Researcher: A phenylalanine sits among histidines and arginines on the helices of our target, a DUF615 domain-containing protein from a Methylophilaceae bacterium.

The target sequence is: MDALQDLGVKLTELPHDKLAKLDLPERLLEAVKETKRITSNGALRRQRQYLGSLMREVETAPIIDQIKRWEGKHTEENAYFHQLERLRTRLLEDEHSLSAFLQDYPQADSQQLRTLIRNHHREMAANKPPKSSRELFRLLREITEPKAAQVELPEQD

The starting minibinder, 66 residues long, is: QEFSLEELLEFYARAARYYEAYAAELASGEASEDDAEDLRELLQMVKNYMDDLESRIAEARRRQSQ

In silico complex, binder last:
């Protein structure tokens, strides 16, 4: 499979606003837009081959780098969400985790955190919606967001 | 980082319970506009997370069947 053809196909899968940000040469951009309108499998196959030929005429490294940055941001966002979810769970379920968290984030309001944890347990006992758990997640994101790439969790499972 | 299939399933079940609770809160119409916007953002994040977990669960099951 031609790597340049694969890249051309990837361009056709981008949303319009991202495609516009790539600053593609006019001929390539027009070909990508035309490909999005094709519904016939035979025509699509021929058009994808044409995209591959056009890709030979452009500098592809900046295109590849930008796509990787977008994909890396999505993966990073999922990883950050995972870390926050695990942190929240530890804070709600392990009574010793709050002191460890506060050592890493001494600026955090310990009384606010304790209140949310206590309210969560009250809500669970009363079979109420988990509003305190939602608020805790939001607070943890607020506390750690400026340092998201530098956040170090107390322990790793 | 590698999680066991059992761990992945637990993560997924927890995320699904939160997703359902947040979706119910949004659907109730009782949330303020600020809360509703927060809930929409959070639902999207939980959905993305659950999608990632589904992929990892499928992979873990394939490893067990080999």
């Amino acid at each position: 499979m031609d790597a340049l053809q694969d890249l051309g196909v990837k361009l056709t899968e981008l949303p319009h606003d991202k495609l516009a940000k790539l600053d593609l040469p006019e001929r390539l951009l027009e070909a990508v837009k035309e490909t999005k309108r094709i519904t016939s499998n035979g025509a699509l196959r021929r058009q994808r081959q044409y995209l591959g030929s056009l890709m030979r005429e452009v500098e592809t490294a900046p295109i590849i780098d930008q796509i990787k940055r977008w994909e890396g941001k999505h993966t990073e966002e999922n990883a950050y969400f995972h870390q926050l979810e695990r942190l929240r769970t530890r804070l709600l379920e392990d009574e010793h985790s709050l002191s460890a968290f506060l050592q890493d984030y001494p600026q955090a309001d310990s009384q606010q955190l304790r209140t949310l944890i206590r309210n969560h347990h009250r809500e669970m006992a009363a079979n109420k919606p988990p509003k305190s758990s939602r608020e805790l997640f939001r607070l943890l994101r607020e506390i750690t967001e400026p340092k998201a790439a530098q956040v170090e969790l107390p322990e790793q499972d | 980082q590698e999680f066991s299939l059992e761990e992945l399933l637990e993560f997924y079940a927890r995320a699904a319970r939160y997703y359902e609770a947040y979706a119910a809160e949004l659907a109730s119409g009782e949330a303020s506009e600020d809360d509703a916007e927060d809930l929409r953002e959070l639902l999207q994040m939980v959905k993305n997370y659950m999608d990632d977990l589904e992929s990892r669960i499928a992979e873990a099951r394939r490893r067990q069947s080999q």

How do they meet?

Modeller: Every structure and outcome here is computed, with no experiment behind it. That phenylalanine is the target's Phe81, covered by Met45, Val46 and Tyr49 from the binder's second helix. The binder's Phe3, Phe11 and Tyr49 surround target His82, while its acidic side chains pair with target Arg134, Arg138 and Arg141. Any residue numbered above 66 belongs to the target, and the parent is always the best design so far.

Researcher: What does phenylalanine in place of Asp38, on the second helix, do?

Modeller: It makes a far better predicted binder, which becomes the parent. Asp38 forms a salt bridge with Arg138, whereas the ring lies against both Arg134 and Arg138. Binder Tyr22 also gains contact with Pro130, and Asp35 with Arg134. Arginine's long stem and flat tip can support a ring, which probably outweighs the lost charge pair.

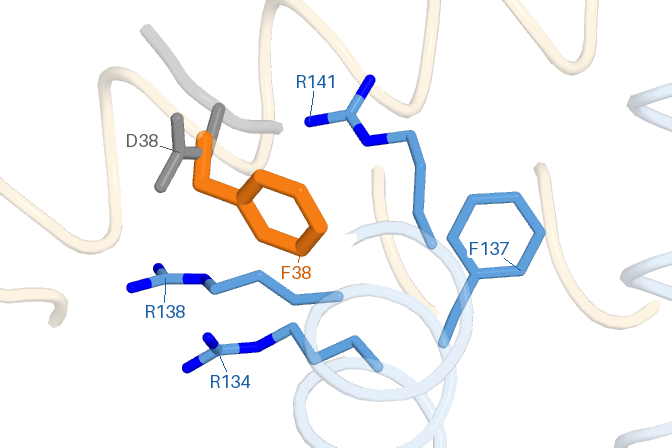
Phenylalanine (orange) in place of Asp38 (gray), with target Arg134, Phe137, Arg138 and Arg141 in blue. Throughout, dashed lines are the polar contacts of just the one model drawn; the text counts only contacts that most of the models share.

Researcher: And serine in place of Tyr18, isoleucine in place of Met45 and methionine in place of Tyr49?

Modeller: That mutant is far less likely to bind, by the model. In the parent, Tyr18 on the first helix meets Arg88 and Ser133, Met45 touches Phe81, and Tyr49 spans Phe81 and His82. The mutant cannot be placed reliably, so lost aromatic packing is only a possible cause.

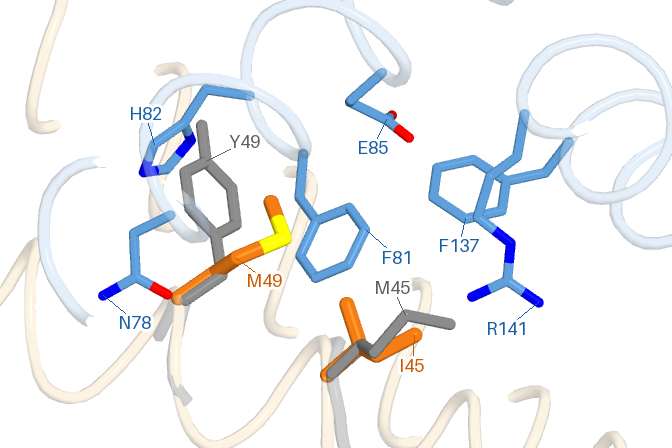
Methionine in place of Tyr49 and isoleucine in place of Met45, near target Phe81 and His82.

Researcher: What about aspartate in place of Tyr18 with isoleucine in place of Val46?

Modeller: This is a better predicted binder, and both mutations carry forward. Asp18 gives up the hydrogen bond to Ser133 but forms a salt bridge with Arg88, despite the like charge of nearby Glu85. Ile46 keeps the Phe81 contact with a larger side chain, and binder Asp34 now pairs with Arg138. Either mutation could be responsible.

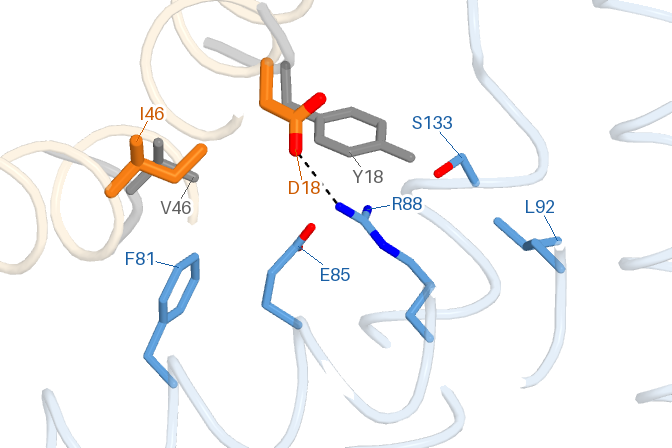
Aspartate in place of Tyr18 and isoleucine in place of Val46, with target Phe81, Glu85 and Arg88.

Researcher: Tyrosine in place of Arg14, and alanine in place of Tyr49?

Modeller: Binding becomes much less likely, by the model. Arg14's salt bridge from the first helix to Glu93 gives way to a glancing contact. Ala49 still touches Phe81 but loses His82 and the backbone hydrogen bond with Asn78. I suspect the missing Tyr49 ring, though its effect is not isolated.

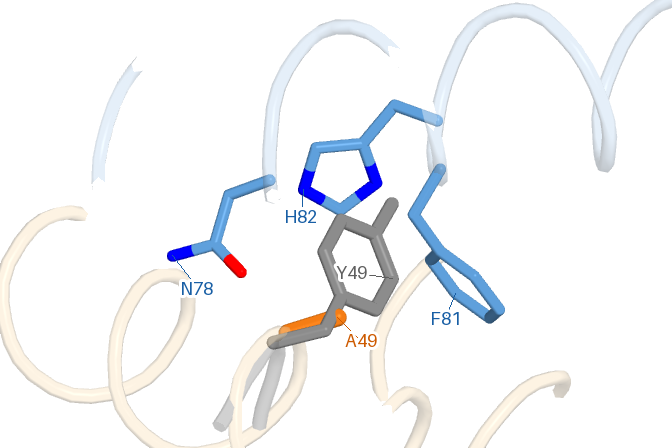
Alanine in place of Tyr49, beside target Asn78, Phe81 and His82.

Researcher: How does tyrosine in place of Asp18 fare with glutamate in place of Phe38?

Modeller: The pair gives a poorer predicted binder. Tyr18 regains Ser133 but cannot form the Arg88 salt bridge. Glu38 pairs with Arg134 and Arg138, while Asp34 loses Arg138. This fits a preference for a ring over an acid at 38, although position 18 may contribute.

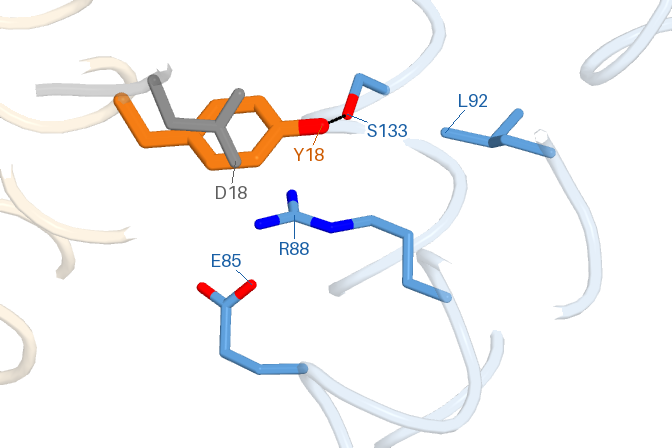
Tyrosine in place of Asp18, near target Glu85, Arg88 and Ser133.

Researcher: Take tyrosine in place of Phe3, phenylalanine in place of Glu25 and valine in place of Phe38.

Modeller: By the model, that is far less likely to bind. The parent has Phe3, in a loop, against His82, Glu25 paired with Arg134, and Phe38 on Arg138. No dependable arrangement emerges to show which change matters.

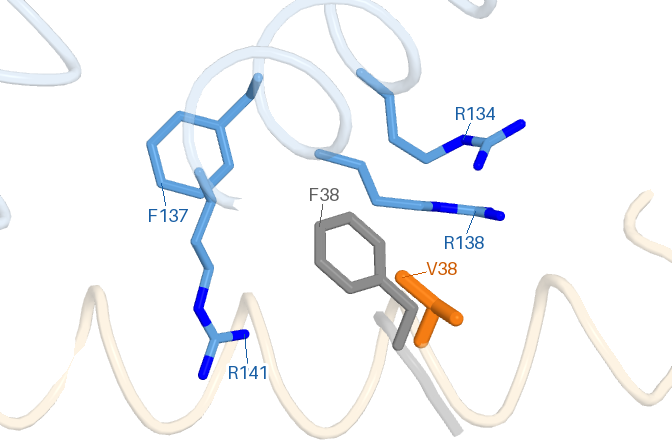
Valine in place of Phe38, with target Arg134 and Arg138.

Researcher: What of methionine in place of Phe11 and tyrosine in place of Asn48?

Modeller: They yield a much poorer predicted binder. Phe11 rests on His82 from the first helix, but methionine only grazes it. Tyr48 touches His74 as asparagine does, and Asp34 loses Arg138. Thinner packing around His82 is a plausible cause.

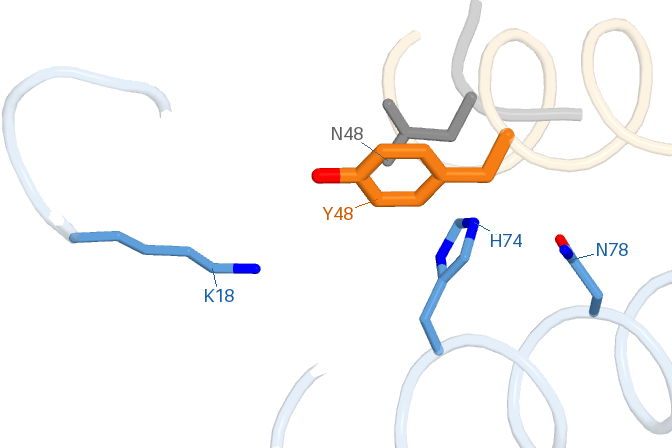
Tyrosine in place of Asn48, near target His74 and Asn78.

Researcher: And tryptophan in place of Glu25, on the first helix?

Modeller: This mutation alone makes binding far less likely, by the model. Tryptophan spreads over Pro129, Pro130, Lys131 and Arg134, but the salt bridge to Arg134 disappears, as do Tyr22's hydrogen bond to Arg88 and Leu39's contact with Arg134. Broader contact apparently cannot make up for the lost charge or the disturbed neighbors.

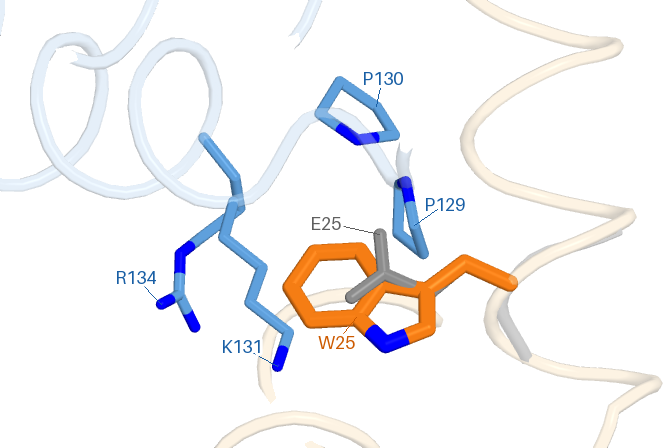
Tryptophan in place of Glu25, near target Pro130, Lys131 and Arg134, with the old binder laid onto the new pose.

Researcher: Alanine in place of Arg14, with phenylalanine in place of Tyr22?

Modeller: The mutant is about as likely to bind, by the model, so the parent stays. Ala14 loses Glu93, and Phe22 loses the hydrogen bond to Arg88 while its ring lies on Pro130 and Arg134. Those polar links seem dispensable, though new packing, such as Met45 on Phe137, may compensate.

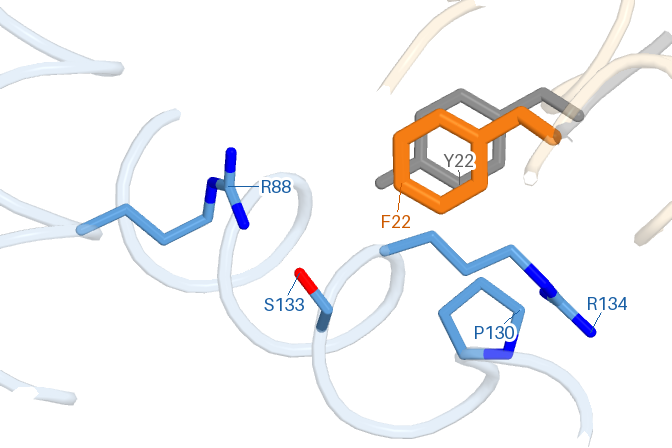
Phenylalanine in place of Tyr22, among target Arg88, Pro130 and Arg134.

Researcher: What happens with tyrosine in place of Asp18, histidine in place of Ile46 and glutamine in place of Asn48?

Modeller: The result is a poorer predicted binder. Gln48 adds hydrogen bonds to His74 and Asn78, but Tyr18 merely leans on Arg88, and His46 puts a more polar group against Phe81. The lost salt bridge or that polarity could explain it.

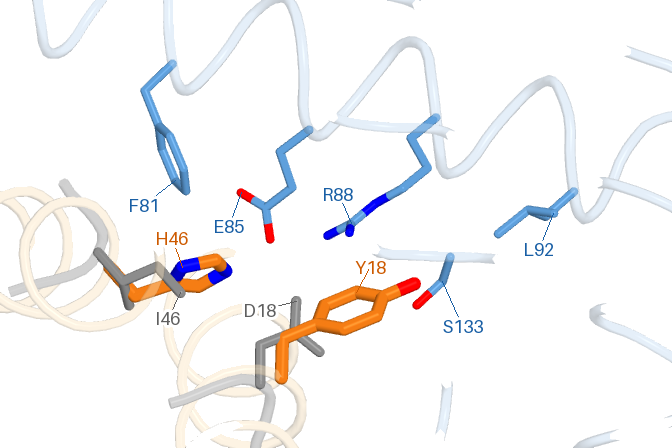
Tyrosine in place of Asp18 and histidine in place of Ile46, with target Phe81 and Arg88.

Researcher: Leucine in place of Asp35, on the second helix?

Modeller: Predicted binding hardly changes, and the parent is kept. Leucine still touches Arg134 but gives up salt bridges to it and Arg138. Removing a negative charge near Glu135 may offset that.

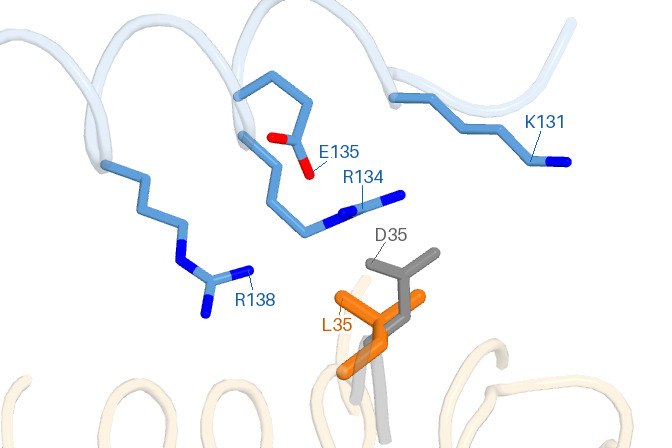
Leucine in place of Asp35, beside target Arg134, Glu135 and Arg138.

Researcher: And asparagine in place of Asp35?

Modeller: It is a comparable predicted binder, so Asp35 remains. A hydrogen bond to Arg138 replaces the salt bridges, again suggesting that charge is optional here.

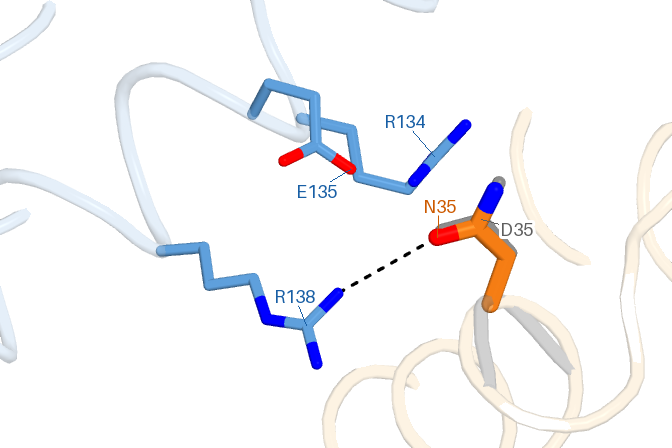
Asparagine in place of Asp35, near target Arg134, Glu135 and Arg138, with the old binder laid onto the new pose.

Researcher: What about phenylalanine in place of both Arg17 and Leu42, with glycine in place of Asp52?

Modeller: This mutant is more likely to bind, by the model, and becomes the parent. On the second helix, Leu42 touches only Phe137, whereas Phe42 also reaches Phe81 and Arg134. Tyr22 shifts its hydrogen bonding from Arg88 to the backbone of Pro130 and Arg134. Before and after, position 17 makes no lasting contact and 52 only brushes Asn78. Phe42 is thus the likeliest contributor, but no mutant isolates it.

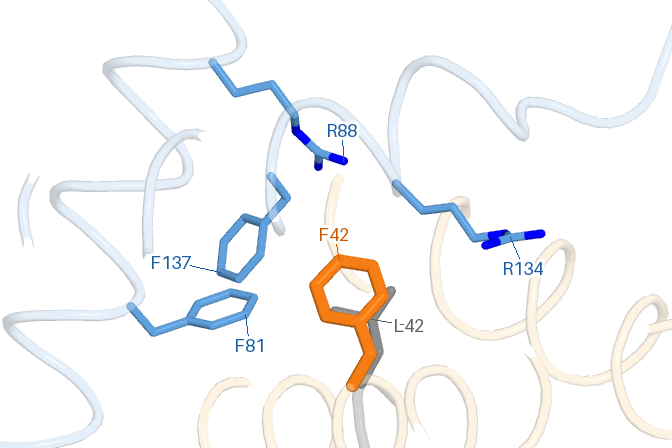
Phenylalanine in place of Leu42, among target Phe81, Arg134 and Phe137.

Researcher: Aspartate in place of both Phe42 and Tyr49, with asparagine in place of Gly52?

Modeller: That is a far poorer predicted binder, with no trustworthy placement. Gly52 hardly meets the target, but the parent's rings cover Phe81, His82 and Phe137. Short, charged aspartates are presumably costly to bury there.

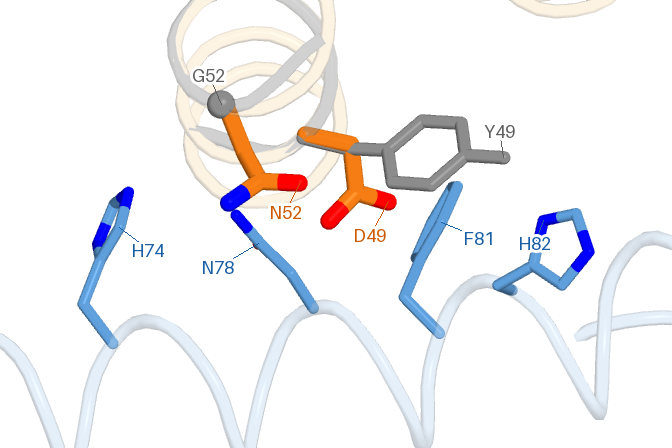
Aspartate in place of Tyr49 and asparagine in place of Gly52, laid onto the parent's pose near target Asn78, Phe81 and His82.

Researcher: How about asparagine in place of Tyr22 and lysine in place of Phe38?

Modeller: The model makes this one much less likely to bind. Asn22 hydrogen-bonds to Arg134 but lacks the ring's packing there and on Pro130. Lys38 loses Arg138 and finds no stable partner, perhaps repelled by the arginines. Both losses may matter.

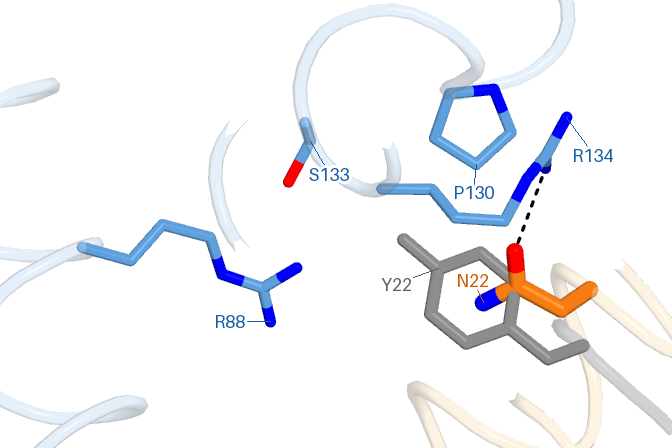
Asparagine in place of Tyr22, near target Pro130 and Arg134.

Researcher: And valine in place of Leu39, lysine in place of Glu41 and glutamate in place of Phe42?

Modeller: Together they make a far poorer predicted binder. In the parent, Leu39 touches Arg134, Glu41 pairs with Arg141, and Phe42 meets Phe81 and Phe137. The mutant's position is uncertain, but lysine facing arginine and an acid among rings both look unfavorable.

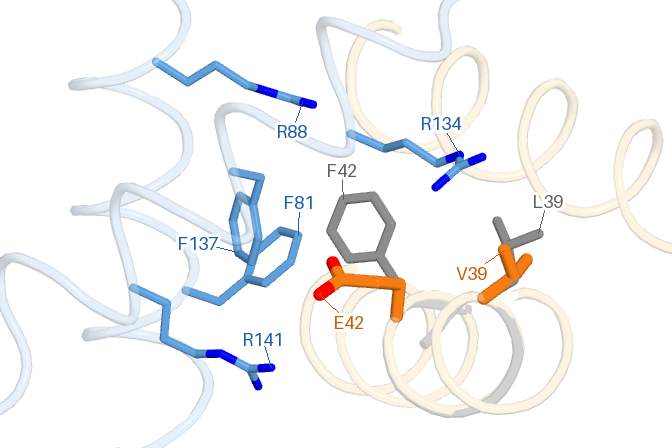
Glutamate in place of Phe42 and valine in place of Leu39, laid onto the parent's pose near target Phe81, Arg134 and Phe137.

Researcher: Which design comes out best overall?

Modeller: The one carrying Phe17, Asp18, Phe38, Phe42, Ile46 and Gly52. It is a far better predicted binder than the start, with a confidently modelled interface.

Its sequence is: QEFSLEELLEFYARAAFDYEAYAAELASGEASEDDAEFLREFLQMIKNYMDGLESRIAEARRRQSQ

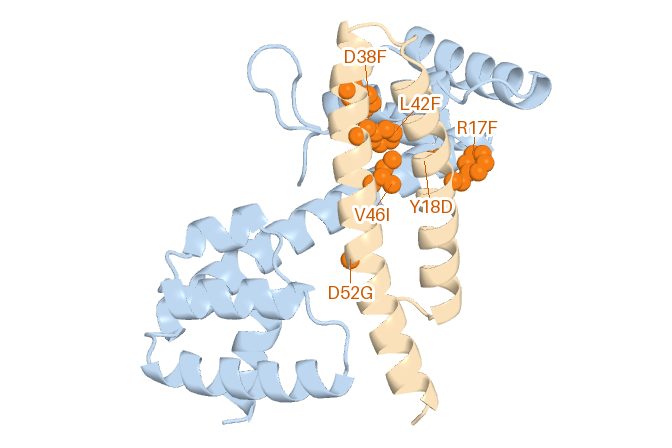
The final complex, with the target pale blue, the binder pale orange and side chains that differ from the start as orange spheres.

Researcher: So what does this target want from a binder?

Modeller: The predictions favor a nonpolar core, with binder Phe42, Met45 and Ile46 over the target's Phe81 and Phe137 patch, and rings at 3, 11 and 49 around His82. They favor a ring at 38 against Arg138, the only gain traced to a single mutation, and probably one at 22 against Pro130 and Arg134.

Around that core they favor acids facing arginines: Glu25 with Arg134 and, on evidence from combined mutations, Asp18 with Arg88 and Glu41 with Arg141. Position 35 tolerates neutral side chains, and Arg14 and the Tyr22 hydroxyl appear optional. The predictions argue against a bulky ring at 25 and, less directly, against charged or polar replacements in the core, removing the interface rings, and lysine facing the target's arginines.